User: I'm looking at this target: MGSNIPSLQVKKLVDTARAPTRGSAFAAGYDIYSAKETVIPAKGKALVDTGIAIAVPEGTYGRVAPRSGLASKHFIDTGAGVIDADYRGEVKVLLFNFSDVDFTINEGDRIAQLVLERIYTPEVEVVEELAESVRGAGGFGSTGN
My starting antibody Fv, VH then VL, is: VH: QVQLQHSGGGLEQPGGSLRISCAASGFTVGNYHMSWVRQAPGKGLQWVSTITASRGQTHYADSVRGRFTVSRDTSKNMVYLQMNSLRVEDTALYYCVKEHITPDFWGQGTLVTVSS VL: DIQMTQSPATLSVSPGETVTLSCRASQSVESELAWYRHKAGQAPMILVSGGTERASGAPARFSGSGYGTEFTLTITSLQSEDFAVYYCLQHYSYPYTFGQGTKVEVK
What is the target, and how does the starting design sit on it?

Reply: The target is deoxyuridine 5'-triphosphate nucleotidohydrolase (dUTPase), the enzyme that breaks down dUTP and so helps keep uracil out of DNA. Everything here about structure or binding is computed; none of it has been measured. Residues are numbered sequentially along each chain.

The site on the target is rich in charge. Arg18, Arg67, Lys73 and Arg110 are basic, Asp100 and Asp109 are acidic, and Leu70, Phe75 and Phe103 offer greasy surface. In VH, Glu99 forms a salt bridge with the target's Lys73, His33 hydrogen-bonds to that lysine's backbone, Ser54 contacts Phe75 and Asp100, and Ile101 sits against Leu70, Phe103 and Asp109. In VL, Glu32 pairs with the target's Arg67 and Glu53 with Arg18, while Tyr96 hydrogen-bonds to Lys73. This is our first baseline.

User: Take VH A53T + VH I101F + VL S31N. How does that mutant do?

Reply: It is expected to be a far weaker binder, so the baseline stays. Ile101, in CDR-H3, is the main contact at stake; Ala53 and VL Ser31 only graze the target. The model finds no reliable placement for the mutant, so its new contacts can't be read. The bulkier Phe101 may fit poorly where isoleucine sat, but the three mutations aren't separated.

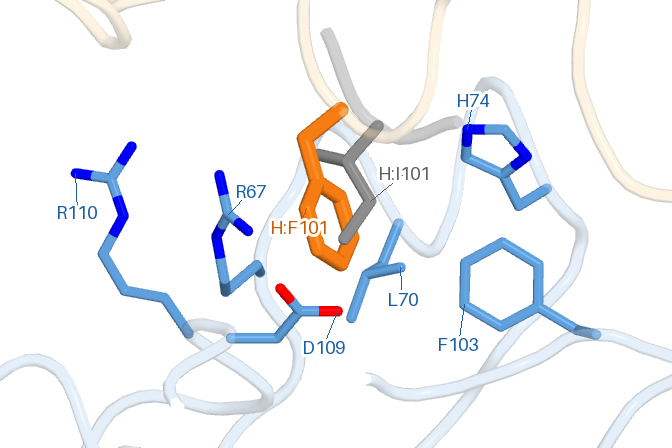
VH I101F near the target's Arg67, Leu70, His74, Phe103, Asp109 and Arg110, with the old side chain gray, the new one orange and the target blue. The close-ups each come from a single predicted structure, whose polar contacts are dashed; the text goes by what most predictions agree on, which may be fewer bonds.

User: And VL S31F + VL Y96S?

Reply: This mutant ranks lower, and the baseline is unchanged. In CDR-L1, Phe31 gains packing against the target's Asp31 and Arg110. In CDR-L3, Ser96 loses the hydrogen bond Tyr96 made to Lys73. A likely reason is that the small serine can't replace that tyrosine contact, though the pair was only tested together.

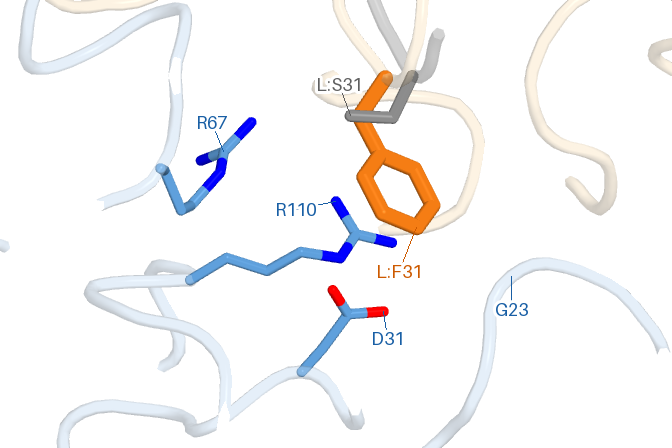
VL S31F with the target's Gly23, Asp31, Arg67 and Arg110.

User: What about VH N31G + VH S54Y + VL G50F?

Reply: The combination is predicted to be very harmful, and the baseline holds. Ser54, in CDR-H2, touches the target's Phe75 and hydrogen-bonds to Asp100. Gly50, in CDR-L2, uses its own backbone to hydrogen-bond to Arg110, and VH Asn31 makes only slight contact. No dependable pose emerges for the mutant. Two small residues become large aromatics, so crowding is a plausible cause, but not a proven one.

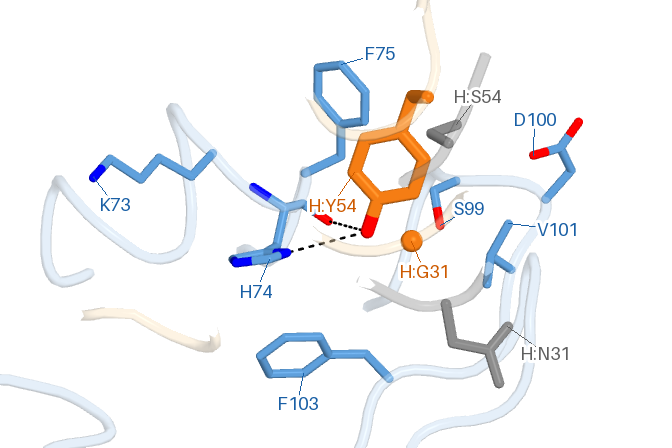
VH S54Y and VH N31G with the target's Lys73, His74, Phe75, Ser99, Asp100, Val101 and Phe103.

User: Lysine near Asp100 sounds sensible. How does VH G30D + VH S54K fare?

Reply: Much worse than the baseline, which we keep: the mutant is expected to be a far weaker binder. Opposite charges could in principle attract Lys54 to the target's Asp100, but the model can't place the complex with confidence. Gly30, in CDR-H1, only brushes Val101 beforehand. The contacts don't explain the drop, and either mutation could contribute.

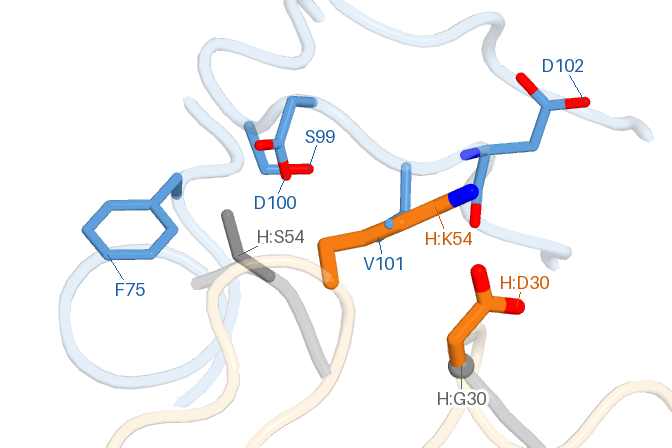
VH S54K and VH G30D, laid onto the earlier design's pose, with the target's Phe75, Ser99, Asp100, Val101 and Asp102.

User: Let's go smaller at 54: VH S54A + VL S31N + VL T52V?

Reply: These are expected to hurt badly together, so the baseline remains. Alanine lacks the hydroxyl that lets Ser54 hydrogen-bond to the target's Asp100, which may be part of the cost. VL Ser31 and Thr52 have only light contact with Arg110 to begin with. The mutant has no trustworthy pose, so the blame can't be divided.

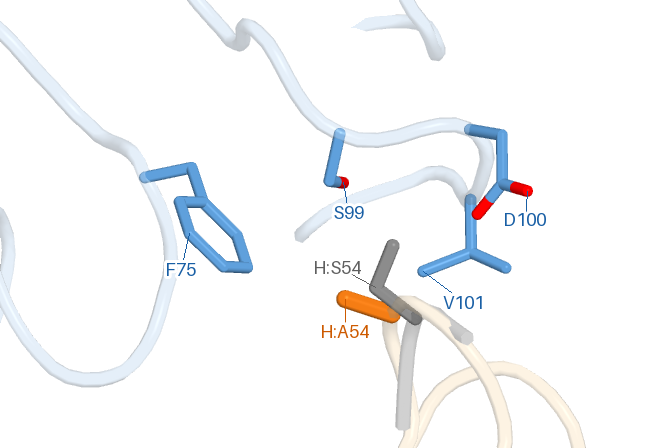
VH S54A with the target's Phe75, Ser99, Asp100 and Val101.

User: Next, VH G30E + VL S49Y + VL Y96Q?

Reply: The mutant ranks far lower, leaving the baseline in place. Tyr96 hydrogen-bonds to the target's Lys73, whereas VH Gly30 and the framework residue VL Ser49 barely make contact. Glutamine is polar but lacks tyrosine's aromatic ring, which may matter. With the binding pose unresolved, that remains a guess.

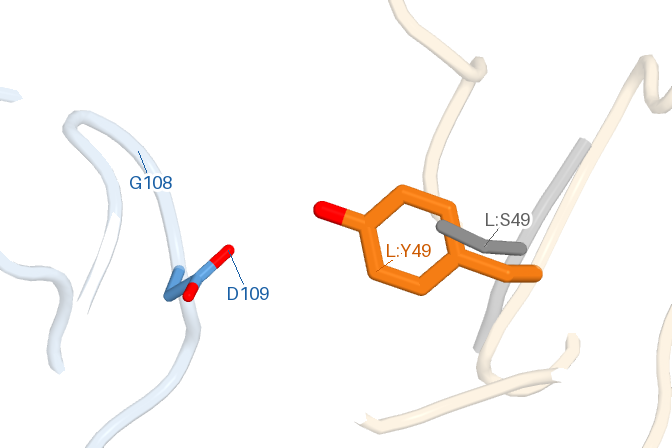
VL S49Y with the target's Gly108 and Asp109.

User: Does VH I101T + VL G50V do any better?

Reply: It is predicted to be harmful, so we stay with the baseline. Here the pose is readable. Thr101 retains only faint contact with the target's Leu70, His74 and Phe103, in place of isoleucine's packing. Val50 keeps the backbone hydrogen bond to Arg110 and adds packing there. The likelier weak point is therefore threonine, smaller and more polar than isoleucine in a greasy spot.

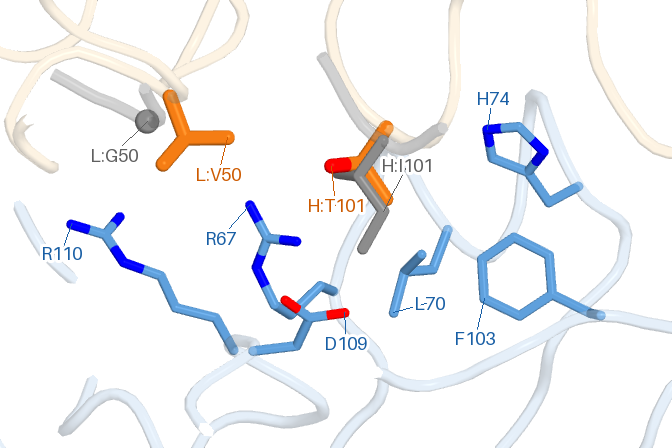
VH I101T and VL G50V with the target's Arg67, Leu70, His74, Phe103, Asp109 and Arg110.

User: Try VH H33R + VL E30Q + VL E32P.

Reply: A large loss is predicted, and the baseline stands. His33 hydrogen-bonds to the backbone of the target's Lys73 and packs on His74; VL Glu30 hydrogen-bonds to Ser68, and VL Glu32 pairs with Arg67. The mutant can't be placed reliably. The charges suggest a reason: arginine arrives beside a lysine, while two acids disappear from a basic site.

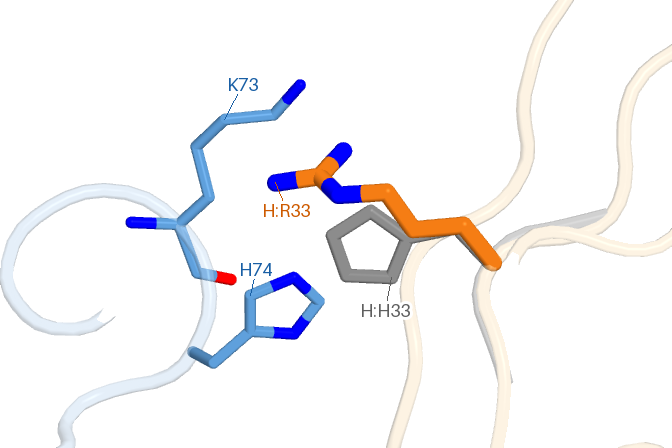
VH H33R, laid onto the earlier design's pose, with the target's Lys73 and His74.

User: How about VH G30A + VH S54R?

Reply: This mutant is expected to be a far weaker binder than the baseline, which is kept. Like lysine before it, Arg54 offers a positive charge near the target's Asp100, yet no convincing pose appears. Attraction to that aspartate is evidently not enough in the model, and the contacts don't say why.

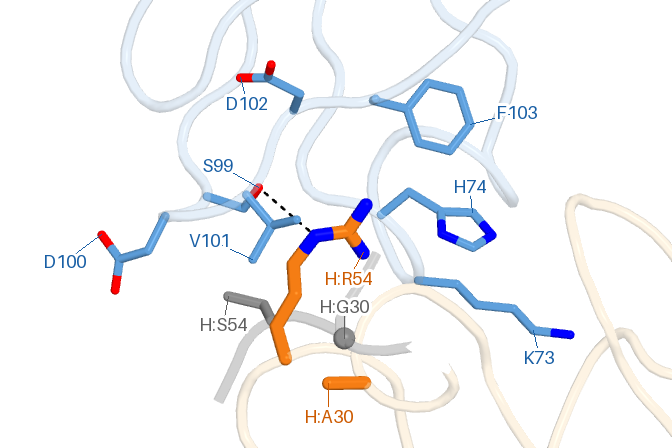
VH S54R and VH G30A with the target's Lys73, His74, Ser99, Asp100, Val101, Asp102 and Phe103.

User: And VH N31D + VL G51F + VL E53Q?

Reply: The mutant ranks lower, so the baseline doesn't move. Phe51 gains packing on the target's Arg67, Leu70, Asp109 and Arg110, and VH Asp31 touches as lightly as Asn31 did. Gln53, though, loses both the salt bridge with Arg18 and the contacts with Tyr33. Losing all of these at once may outweigh the new packing.

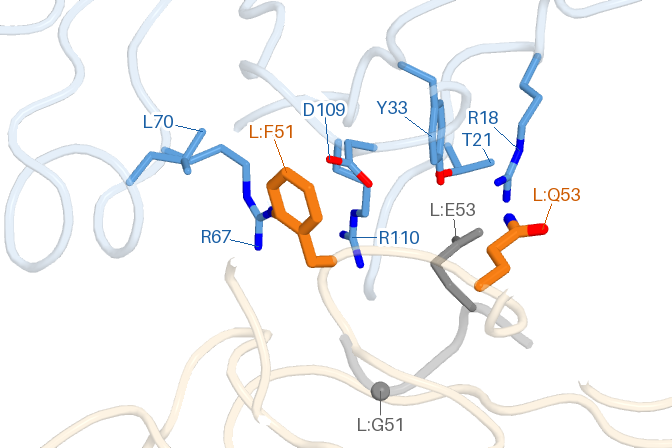
VL E53Q and VL G51F with the target's Arg18, Thr21, Tyr33, Arg67, Leu70, Asp109 and Arg110.

User: What happens with VH I101V + VL S31F + VL Y96R?

Reply: They are expected to hurt a great deal, and the baseline is retained. Valine is only slightly smaller than isoleucine, so Arg96 looks the more suspect: it puts a positive charge where Tyr96 met the target's Lys73. The model gives no firm pose to check this against.

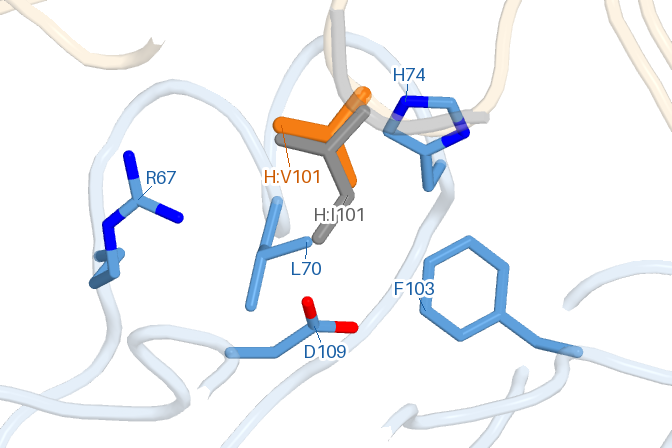
VH I101V, laid onto the earlier design's pose, with the target's Arg67, Leu70, His74, Phe103 and Asp109.

User: Now VL E32M + VL G50T?

Reply: Predicted to be very harmful; no change of baseline. Glu32 forms a salt bridge with the target's Arg67, and uncharged methionine can't. Thr50 replaces the glycine whose backbone bonds to Arg110. The mutant's placement is too uncertain to show which change matters more.

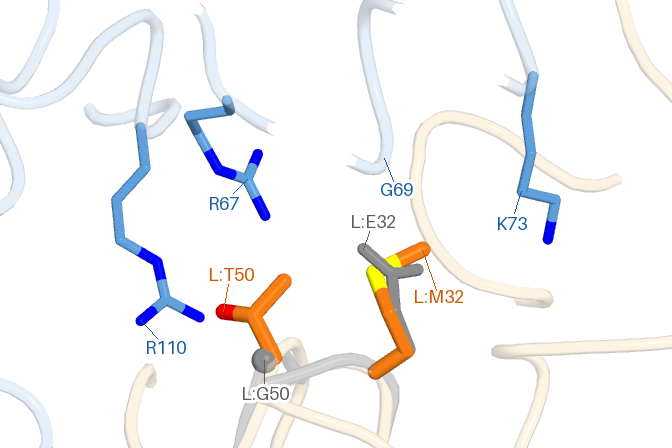
VL E32M and VL G50T, laid onto the earlier design's pose, with the target's Arg67, Gly69, Lys73 and Arg110.

User: Would a tryptophan work, as in VH Y32T + VL E53W?

Reply: The mutant is expected to be a weaker binder, and the baseline stays put. Trp53 still packs on the target's Tyr33 but drops the hydrogen bond there and the salt bridge with Arg18. In CDR-H1, Thr32 loses Tyr32's slight touch on Thr104. The lost polar contacts may contribute, though neither mutation is tested alone.

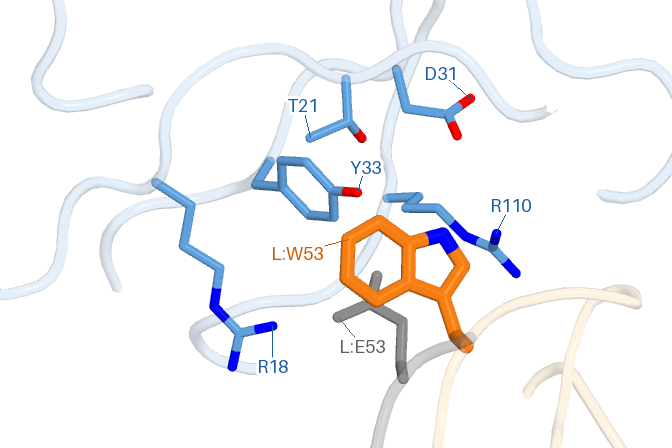
VL E53W with the target's Arg18, Thr21, Asp31, Tyr33 and Arg110.

User: What about two acids, VH S54D + VL S31D?

Reply: This pair is predicted to be helpful, and the mutant becomes the new baseline. VL Asp31 forms salt bridges with the target's Arg67 and Arg110, where Ser31 did little, although VL Glu32 gives up its own with Arg67. VH Asp54 packs on Phe75 and Ser99 and hydrogen-bonds to the backbone of Asp100, despite sitting near that residue's like charge. The acid facing two arginines is the likelier source of the gain, but the pair isn't separated.

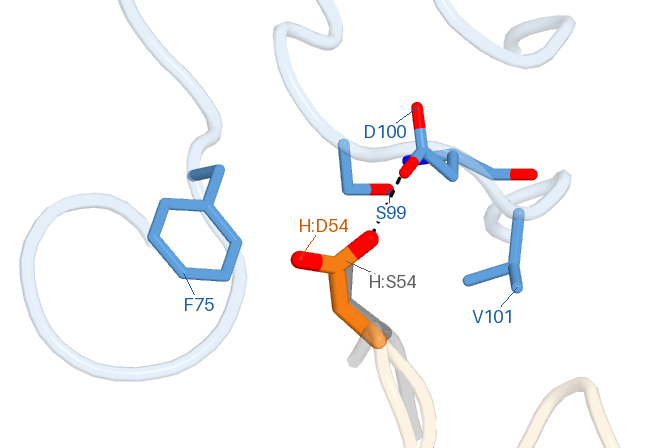
VH S54D with the target's Phe75, Ser99, Asp100 and Val101.

User: From there, VH D54L + VL D31A + VL E53D?

Reply: The mutant ranks far lower, so the Asp54 and Asp31 baseline carries on. Leucine can't make Asp54's hydrogen bond to the target's Asp100, and alanine can't make Asp31's salt bridges with Arg67 and Arg110. VL Asp53 keeps the charge of Glu53 on a shorter side chain. Lost polar contacts are a reasonable explanation, but no clear pose confirms it.

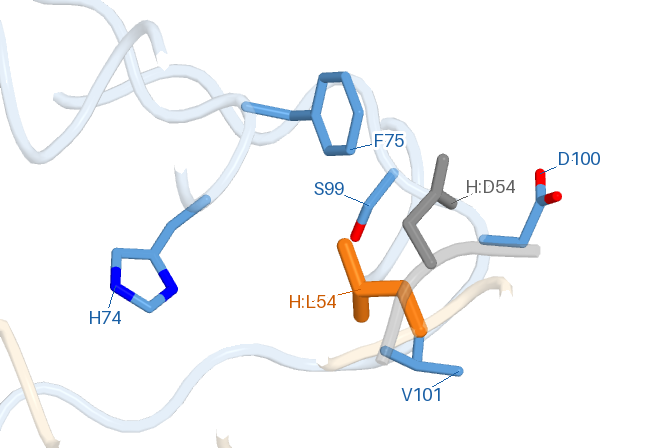
VH D54L with the target's His74, Phe75, Ser99, Asp100 and Val101.

User: And VH D54H + VL E53L on that same baseline?

Reply: It is expected to be a stronger binder and takes over as the baseline. His54 keeps packing on the target's Phe75 and Ser99, adds Asp100, and hydrogen-bonds to both the backbone and side chain of Asp100. It also removes the like-charge clash, a plausible reason for the gain. VL Leu53 loses the salt bridge with Arg18 but still packs on Tyr33 and Arg110, so that salt bridge seems dispensable here.

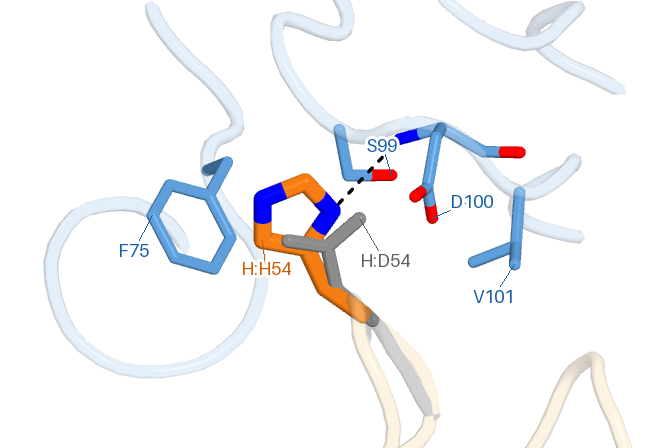
VH D54H with the target's Phe75, Ser99, Asp100 and Val101.

User: Building on that, VH H33Y + VL G50E + VL T52S?

Reply: These are expected to help, and the mutant becomes the baseline. Tyr33 keeps the hydrogen bond to the backbone of the target's Lys73 and now packs on Lys73 as well as His74. VL Glu50 adds a salt bridge with Arg67 while its backbone still bonds to Arg110. VL Ser52 preserves Thr52's hydrogen bond to Arg110. The new acid-arginine pairing is a likely contributor, but credit is shared.

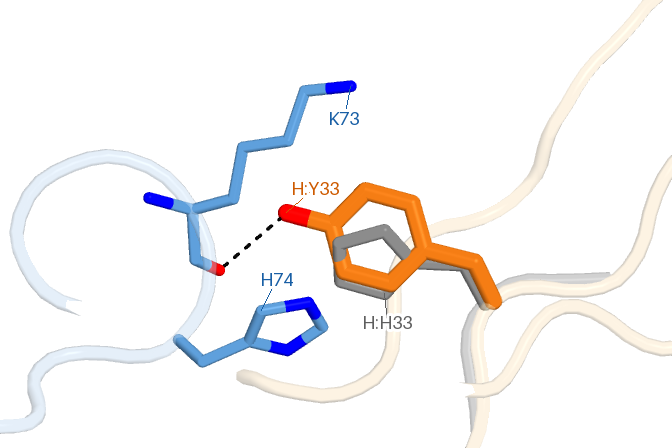
VH H33Y with the target's Lys73 and His74.

User: So which design comes out on top overall, and what does it teach?

Reply: That latest mutant is the best of all, and is predicted to be a far stronger binder than the starting design. Its sequence, VH then VL, is: VH: QVQLQHSGGGLEQPGGSLRISCAASGFTVGNYYMSWVRQAPGKGLQWVSTITAHRGQTHYADSVRGRFTVSRDTSKNMVYLQMNSLRVEDTALYYCVKEHITPDFWGQGTLVTVSS VL: DIQMTQSPATLSVSPGETVTLSCRASQSVEDELAWYRHKAGQAPMILVSEGSLRASGAPARFSGSGYGTEFTLTITSLQSEDFAVYYCLQHYSYPYTFGQGTKVEVK

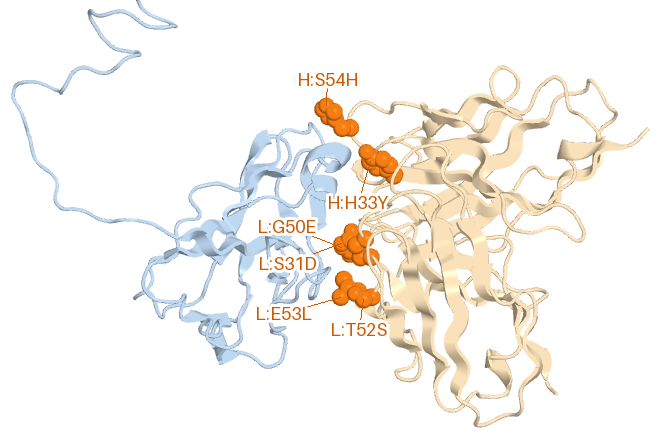
The whole final complex, target pale blue and binder pale orange, with the side chains that differ from the start as orange spheres.

The predictions favor acids in VL facing the target's basic patch. In the final model, Asp31 pairs with Arg67 and Arg110, Glu50 with Arg67, and Glu32 with Lys73. Asn, Phe and Ala at 31, and Phe, Val and Thr at 50, appear only in mutants that rank lower, always alongside other mutations.

In VH, position 33 favors an aromatic that can hydrogen-bond to Lys73's backbone; arginine there is a poor bet. Position 54 favors histidine, with aspartate second. Tyr, Lys, Ala, Arg and Leu all sit in much weaker mutants, so neither bulk nor positive charge alone is the answer. Ile101 is best kept for Leu70 and Phe103, since Phe, Thr and Val all come with losses. Glu99, never mutated, holds Lys73.

VL position 53 tolerates leucine, which keeps the packing on Tyr33. Tyr96 is safer left alone: Ser, Gln and Arg all accompany losses, even though its bond to Lys73 is no longer prominent in the final model. Changes at VH Gly30 also appear only in much weaker mutants, for reasons the contacts don't show. Because every mutant here combines mutations, these are leanings, not isolated effects.